Client: The target is a winged helix-turn-helix domain-containing protein from Leuconostoc lactis: MRSTEVLHLSQKEYALLSIFIQHPQKVLTYAVLLRNIWGTHLLQGQNDTLRVTVAHLRRKIGTNAGQQYIGTDVGVGYRWLSPVIMHALLEQ

The starting nanobody, numbered sequentially along its chain, is: QVQLQESGGGLVQPGGSLRLSCAASGSISDYDVLGWYRQAPGKQREPVAISLGPPILIYAEPVKGRFTISRDNAQNKVYLQMNSLKPEDTAVYYCWLNPYLTYENSWGQGTQVTVSS

Structure prediction before any mutation:
């Protein structure tokens, strides 16, 4: 029955997914994500909204063959992970 | 590098249906991320249907319930069934693929869909 599952994403979650898949493997900084998704300047103490939205998106989309889709670059931002990077490193 | 070719676009009246096809030159696996984007005149290219692997489907809000993405990995094809078409669906539709085992997205050339009364 569950060969296909249609996910419901909030507007912000969909926007995050959209920008990630258009820039695979590229680190997207907190500022870039906040500006592009929320259309606002980064405000003091307001990064929690991004963090929560990323956490929700991660939970909803799950993993691909045990690999996360979205990685955290601590202190910098997030990136769309491709299993091909991990696979390529392991091959040589 | 996988090559992608779209077909099935055209002119249709509001409320009509079209089925877009995308032929891939190489294998499509269940782990590939793929989908359909569209670009209306004067607008940015936007995703409308995304298939993650394992096959999880995600649709843009304006097309939910009207568009259905599917894939046929045996035939190396991706489809977009578009029902209940509206004038605001008028755009060039692009097939795209983020292969599980490569670094680069692949894009098709695009196929025009025009919905007008």
């Amino acid at each position: 029955m569950r060969s296909t599952e249609v996910l419901h994403l909030s507007q912000k979650e969909y926007a995050l997914l959209s920008i990630f898949i258009q820039h695979p493997q590229k680190v997207l900084t907190y500022a870039v994500l906040l500006r592009n998704i929320w259309g606002t300047h980064l405000l003091q103490g307001q990064n929690d909204t991004l963090r929560v939205t990323v956490a929700h998106l991660r939970r909803k989309i799950g993993t691909n063959a045990g690999q996360q889709y979205i990685g955290t670059d601590v202190g910098v931002g997030y990136r769309w992970l491709s299993p091909v990077i991990m696979h390529a490193l392991l091959e040589q | 590098q996988v090559q992608l070719q779209e077909s099935g676009g055209g002119l249709v009246q509001p409320g009509g249906s079209l089925r877009l096809s995308c032929a891939a030159s190489g294998s499509i696996s269940d782990y590939d991320v793929l989908g359909w984007y569209r670009q209306a005149p004067g607008k940015q290219r936007e995703p409308v249907a995304i298939s993650l692997g394992p096959p999880i489907l995600i649709y843009a809000e304006p097309v939910k319930g009207r568009f259905t993405i599917s894939r046929d990995n045996a035939q190396n094809k991706v489809y977009l069934q578009m029902n209940s078409l509206k004038p605001e669906d008028t755009a060039v539709y692009y097939c795209w693929l983020n292969p599980y085992l490569t670094y680069e997205n692949s894009w098709g050339q695009g196929t025009q869909v025009t919905v007008s009364s």

Consultant: Every structure and outcome here is a model's prediction, with no experimental measurement behind it.

Client: What does L57A do in the binder's CDR2?

Consultant: Predicted binding is essentially unchanged, so the starting design remains the reference. Leu57 rests against target Thr4 and Val6, while its backbone hydrogen-bonds to that of target Glu5 and Leu7. Alanine loses the packing but keeps the bonds, suggesting that the main chain matters most here.

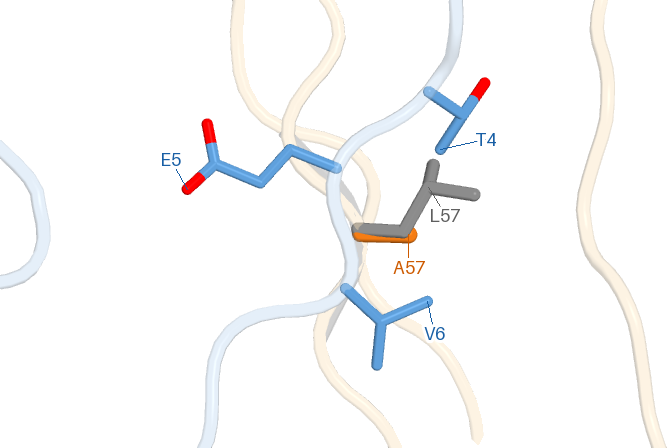
L57A beside target Thr4, Glu5 and Val6, with the old side chain gray, the new one orange and target residues blue. Here and below, any dashes link polar atoms that lie close in one sampled model; the text follows the consensus of the predictions, so the two can differ.

Client: And I58F, next door?

Consultant: Predicted affinity falls sharply. Ile58 sits among target Leu7, Leu9, Tyr14 and Leu17, and with phenylalanine the model cannot place the binder reliably. The ring is probably too bulky for this hydrophobic patch.

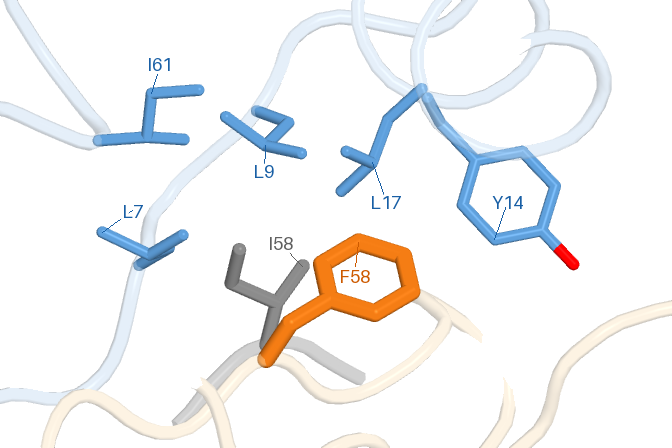
I58F among target Leu7, Leu9, Tyr14 and Leu17.

Client: How does L52D fare, also in CDR2?

Consultant: This candidate is far less likely to bind, by the model. Leu52 contacts target Ile61, Tyr69 and Trp80, whereas aspartate yields no dependable complex. Burying a charge against those largely nonpolar side chains is presumably costly.

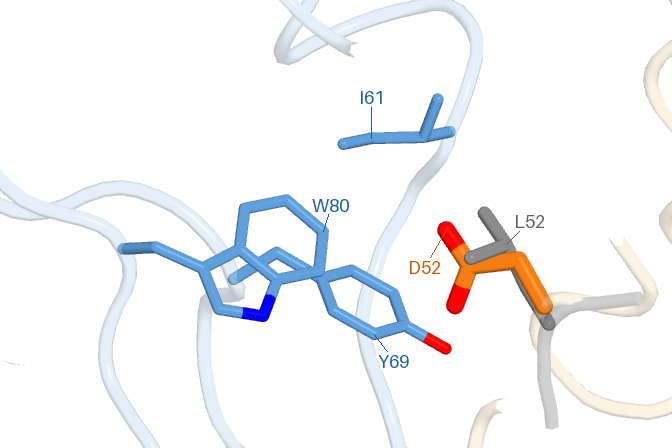
L52D laid onto the reference's pose, near target Ile61, Tyr69 and Trp80.

Client: What about V33A in CDR1?

Consultant: It is expected to reduce affinity greatly. Val33 only grazes target Tyr69 and Trp80, yet alanine leaves the binding mode uncertain. Such light contact doesn't explain the loss, though valine may support the neighboring binder loops.

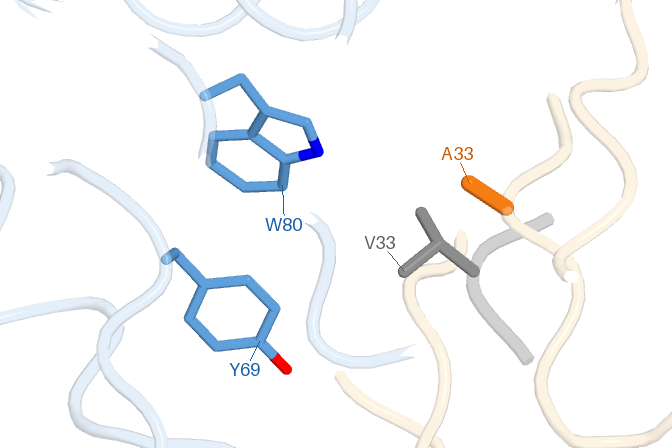
V33A near target Tyr69 and Trp80.

Client: Back in CDR2, what comes of G53L?

Consultant: Predicted binding is reduced. The Gly53 backbone hydrogen-bonds to target Tyr69, and leucine keeps that bond while adding contact with target Asn64. The contacts don't account for the decline, but a large hydrophobic group may suit this polar spot poorly.

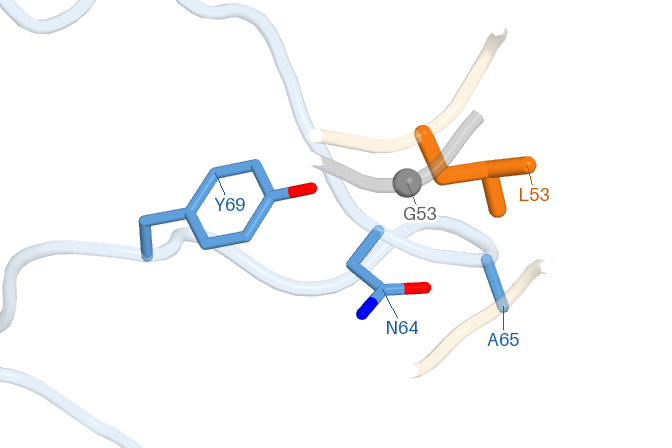
G53L beside target Asn64, Ala65 and Tyr69.

Client: And L52I?

Consultant: Predicted affinity falls. Leucine lies against target Ile61, Tyr69 and Trp80, but its isomer gives no trustworthy placement. Isoleucine branches closer to the backbone, so this site seems to select for shape as well as hydrophobicity.

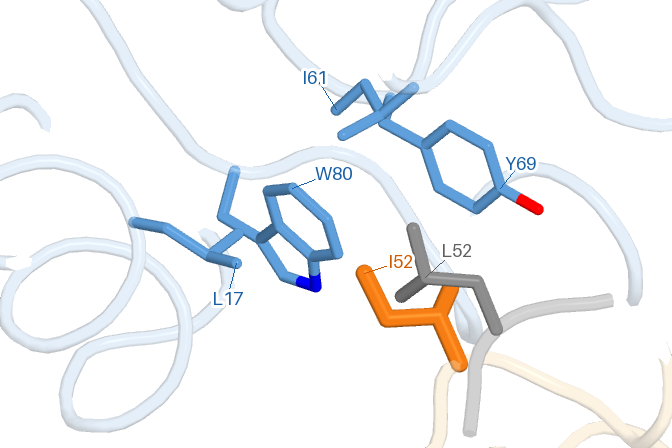
L52I among target Leu17, Ile61, Tyr69 and Trp80.

Client: What happens with P55T in CDR2?

Consultant: Predicted binding is improved, and this candidate becomes the reference. Threonine retains proline's backbone hydrogen bond with target Glu5 and adds packing against target Arg2. That contact, or a less constrained loop, may outweigh the loss of a hydrogen bond between binder Lys64 and target His8.

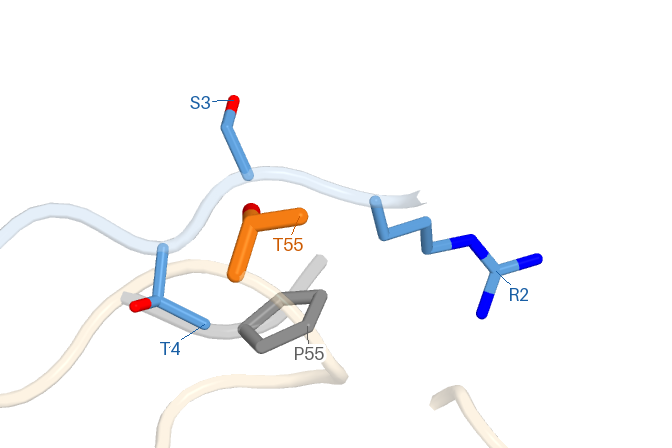
P55T beside target Arg2, Ser3 and Thr4.

Client: And P54S on top of that?

Consultant: Predicted affinity rises, making P54S/P55T the reference. Pro54 brushes target Arg2 and Thr4, and serine brushes only Thr4, while binder Ile50 picks up contact with target Tyr14. The benefit looks indirect, perhaps because CDR2 settles more easily without the rigid proline.

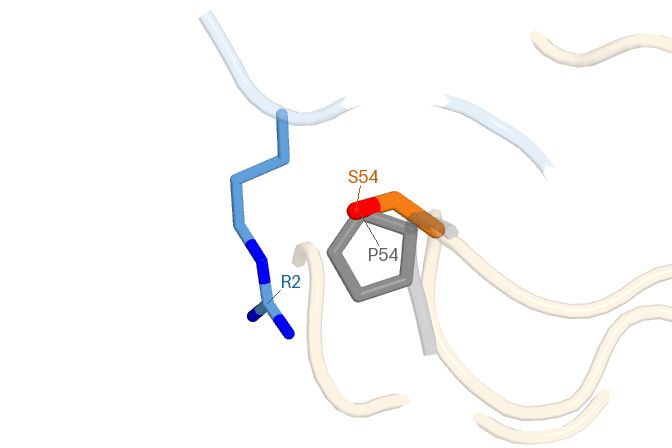
P54S near target Arg2.

Client: What does Y100W do in CDR3?

Consultant: Predicted affinity holds steady, so tyrosine stays. Both rings lie against target Asn64 and Pro83, and tryptophan adds a hydrogen bond to the Pro83 backbone. That bond may merely replace one to water.

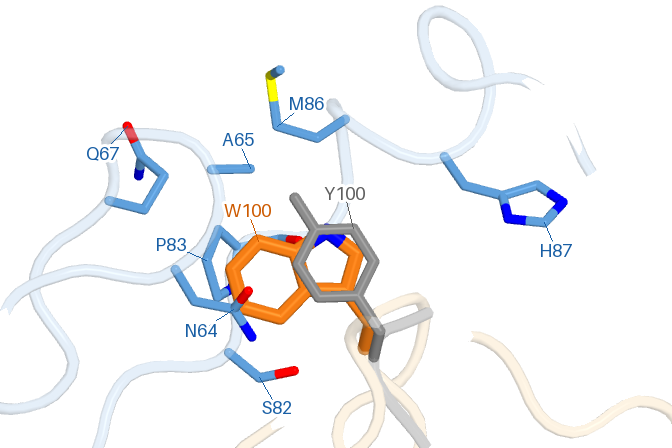
Y100W with nearby target residues, including Asn64, Pro83 and Met86.

Client: How about I58T?

Consultant: The model makes this candidate much less likely to bind. Ile58 nestles against target Leu7, Leu9 and Tyr14, and threonine produces no reliable arrangement. It branches like isoleucine but is smaller and polar, so it probably fills this greasy site badly.

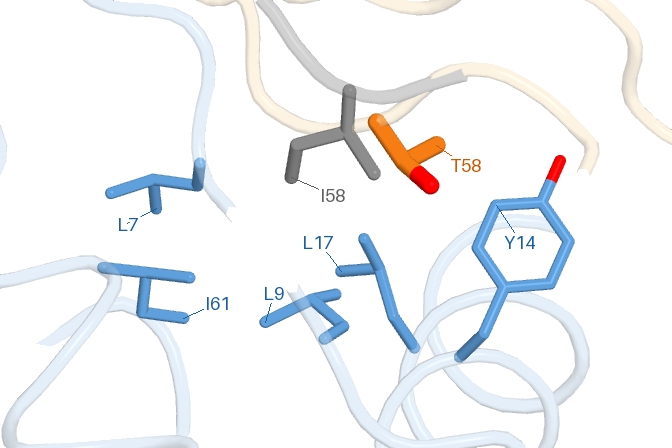
I58T laid onto the reference's pose, near target Leu7, Leu9 and Tyr14.

Client: And Y59H, one residue along?

Consultant: Predicted binding is greatly reduced. Tyr59 leans on target Val6, whereas histidine only skims Val6 and Tyr14. Binder Asn105 also loses its contacts with target Ile21 and Pro24, which suggests that the larger ring helps seat the whole nanobody.

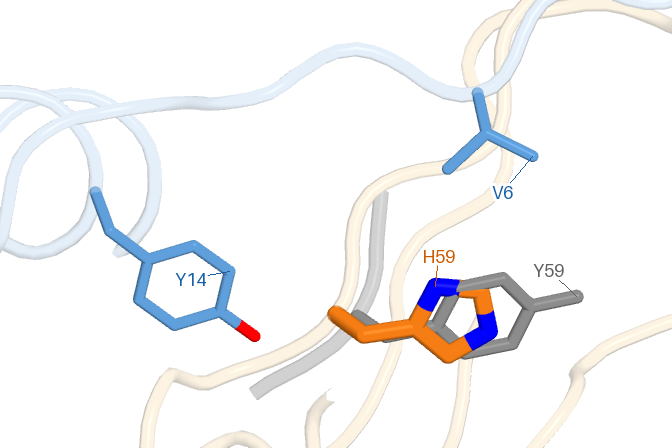
Y59H beside target Val6 and Tyr14.

Client: What is the effect of L101I in CDR3?

Consultant: Expected affinity is about the same, and the reference stands. Neither residue touches the target consistently. Binder Asn105 loses its packing with target Pro24, apparently at little cost.

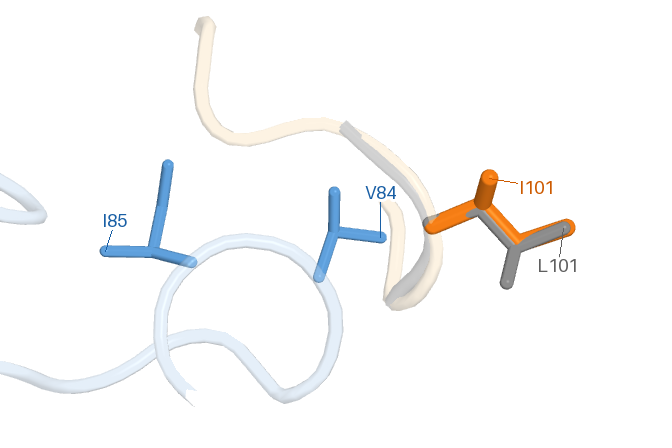
L101I near target Val84 and Ile85.

Client: What does I58F do in the P54S/P55T background?

Consultant: Again, predicted affinity drops steeply. Isoleucine's fit against target Leu7, Leu9 and Tyr14 gives way to an uncertain complex. The loop mutations seem to have made no room for a ring.

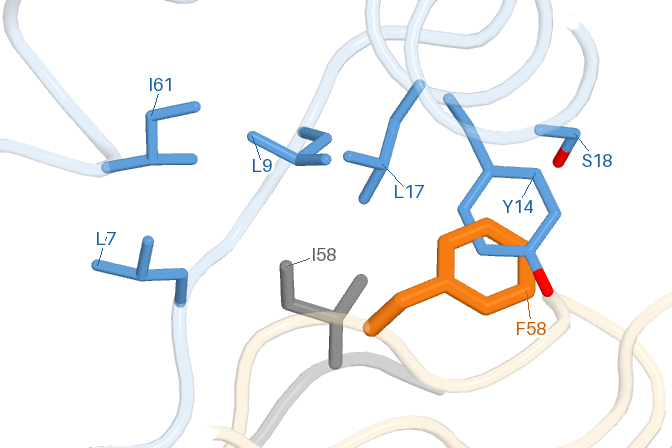
I58F laid onto the reference's pose, near target Leu7, Leu9, Tyr14 and Leu17.

Client: And N105L in CDR3?

Consultant: By the model, it is about as likely to bind as the reference, which stays. Asn105 hydrogen-bonds to the backbone of target Ile21 and touches Pro24, while leucine only grazes target Ile21 and Gln22. Asparagine's contacts therefore look dispensable.

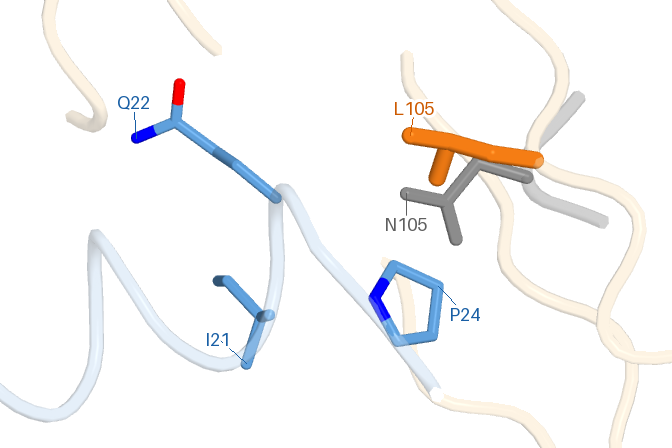
N105L beside target Ile21, Gln22 and Pro24.

Client: How does S54A compare?

Consultant: Predicted binding is unchanged, and serine is kept. Either residue makes only glancing contact with target Thr4. The earlier gain thus probably owes more to removing proline than to adding a hydroxyl.

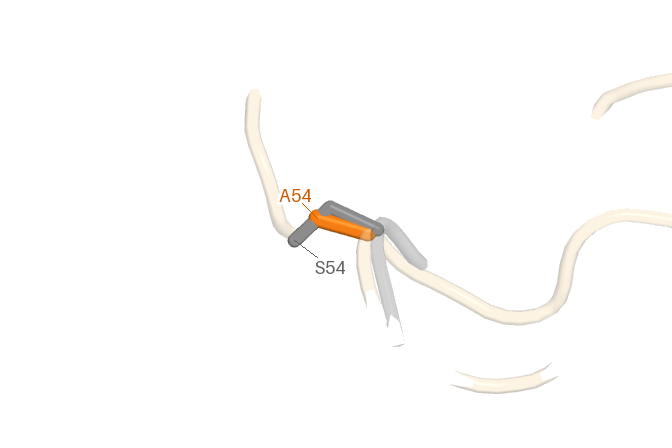
S54A, with no target residue close enough to be drawn.

Client: What about L101M?

Consultant: Predicted affinity stays level, so leucine remains. Methionine just reaches target Val84, where leucine has no steady contact. This position seems indifferent among the hydrophobic residues tried.

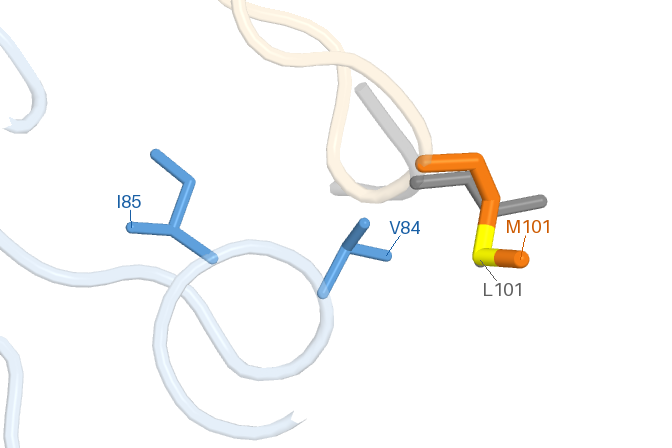
L101M near target Val84 and Ile85.

Client: And G53N?

Consultant: No real change in affinity is expected, and glycine stays. In this reference Gly53 scarcely meets target Tyr69, while asparagine hydrogen-bonds to it. A polar side chain may be easier to accommodate than leucine, although the two mutations have different backgrounds.

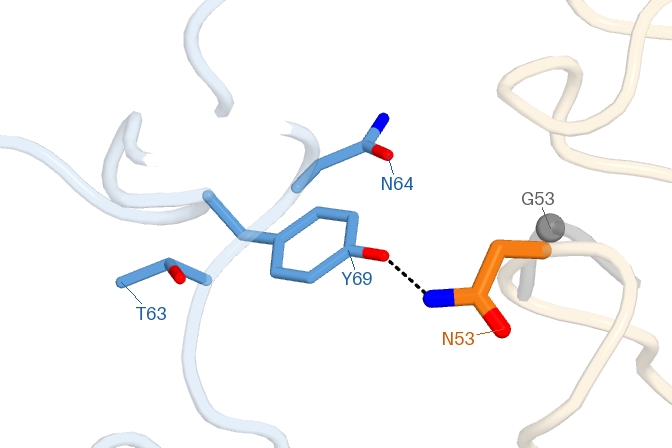
G53N beside target Thr63, Asn64 and Tyr69.

Client: What does N105V give?

Consultant: Predicted binding is much the same, so it isn't carried forward. Valine preserves the contact with target Pro24, but its side chain cannot hydrogen-bond to target Ile21. As with leucine, that bond appears to be worth little.

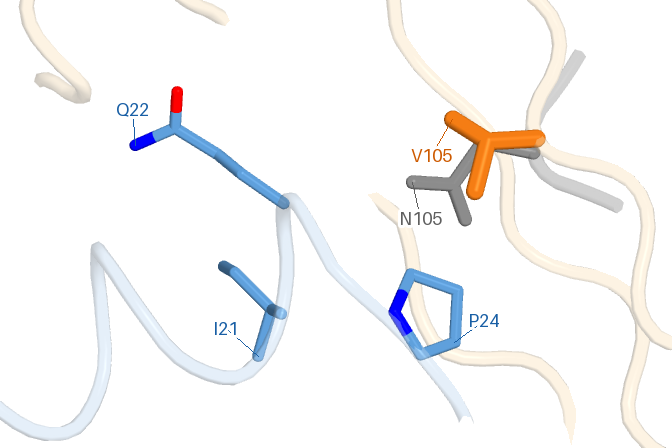
N105V beside target Ile21, Gln22 and Pro24.

Client: And I56K in CDR2?

Consultant: It is expected to enhance affinity, and it joins the reference. Like isoleucine, lysine lies against target Leu7 and Ile61, but it also hydrogen-bonds to the backbone of target Ile61 and Thr63. Binder Leu52 gains contact with target Tyr69 too. Lysine's hydrocarbon stem plausibly preserves the packing while its amine reaches backbone carbonyls.

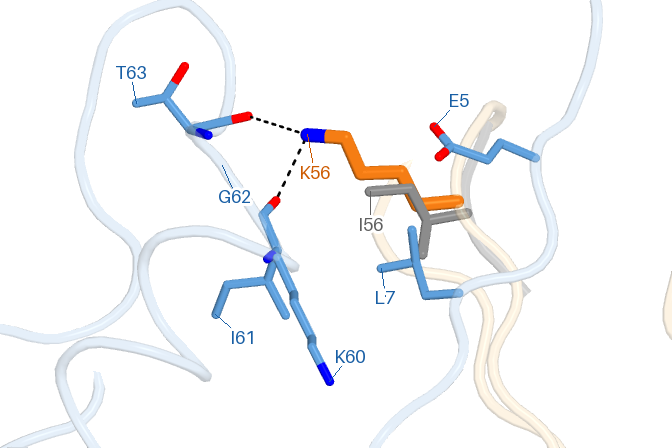
I56K with nearby target residues, including Leu7, Ile61 and Thr63.

Client: Which design is best overall?

Consultant: P54S/P55T/I56K has a confidently modelled interface and is predicted to be far more likely to bind than the start: QVQLQESGGGLVQPGGSLRLSCAASGSISDYDVLGWYRQAPGKQREPVAISLGSTKLIYAEPVKGRFTISRDNAQNKVYLQMNSLKPEDTAVYYCWLNPYLTYENSWGQGTQVTVSS

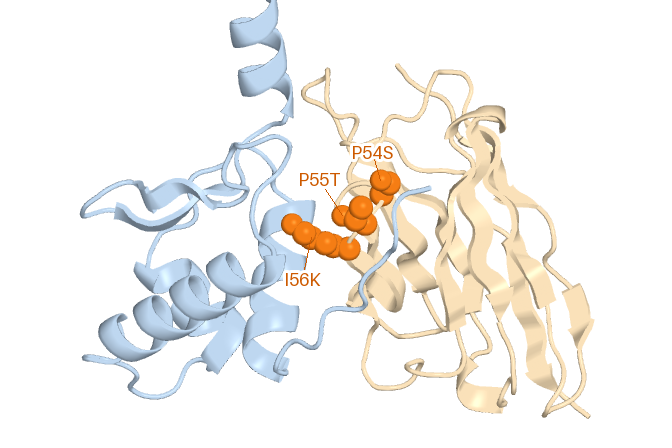
The final complex, with the target pale blue, the binder pale orange and the P54S/P55T/I56K side chains as orange spheres.

Client: So what does this target want from a binder?

Consultant: The predictions favor an interface centered on CDR2, with the backbone of binder residues 55 and 57 paired to target Glu5 and Leu7. They call for closely fitting hydrophobic side chains: binder Ile58 against target Leu7, Leu9, Tyr14 and Leu17, and binder Leu52 against target Ile61, Tyr69 and Trp80. Binder Tyr59 and Val33 are also worth keeping, despite their modest contacts.

Within the CDR2 loop, the model prefers serine or alanine to proline at 54, threonine to proline at 55, and lysine at 56, where it can both pack and hydrogen-bond. CDR3 touches the target as well, but the mutations at binder positions 100, 101 and 105 make little predicted difference, as does trimming Leu57.

In the binder, the predictions argue against aspartate or isoleucine at 52, leucine at 53, an aromatic or small polar residue at 58, histidine at 59, and shrinking Val33.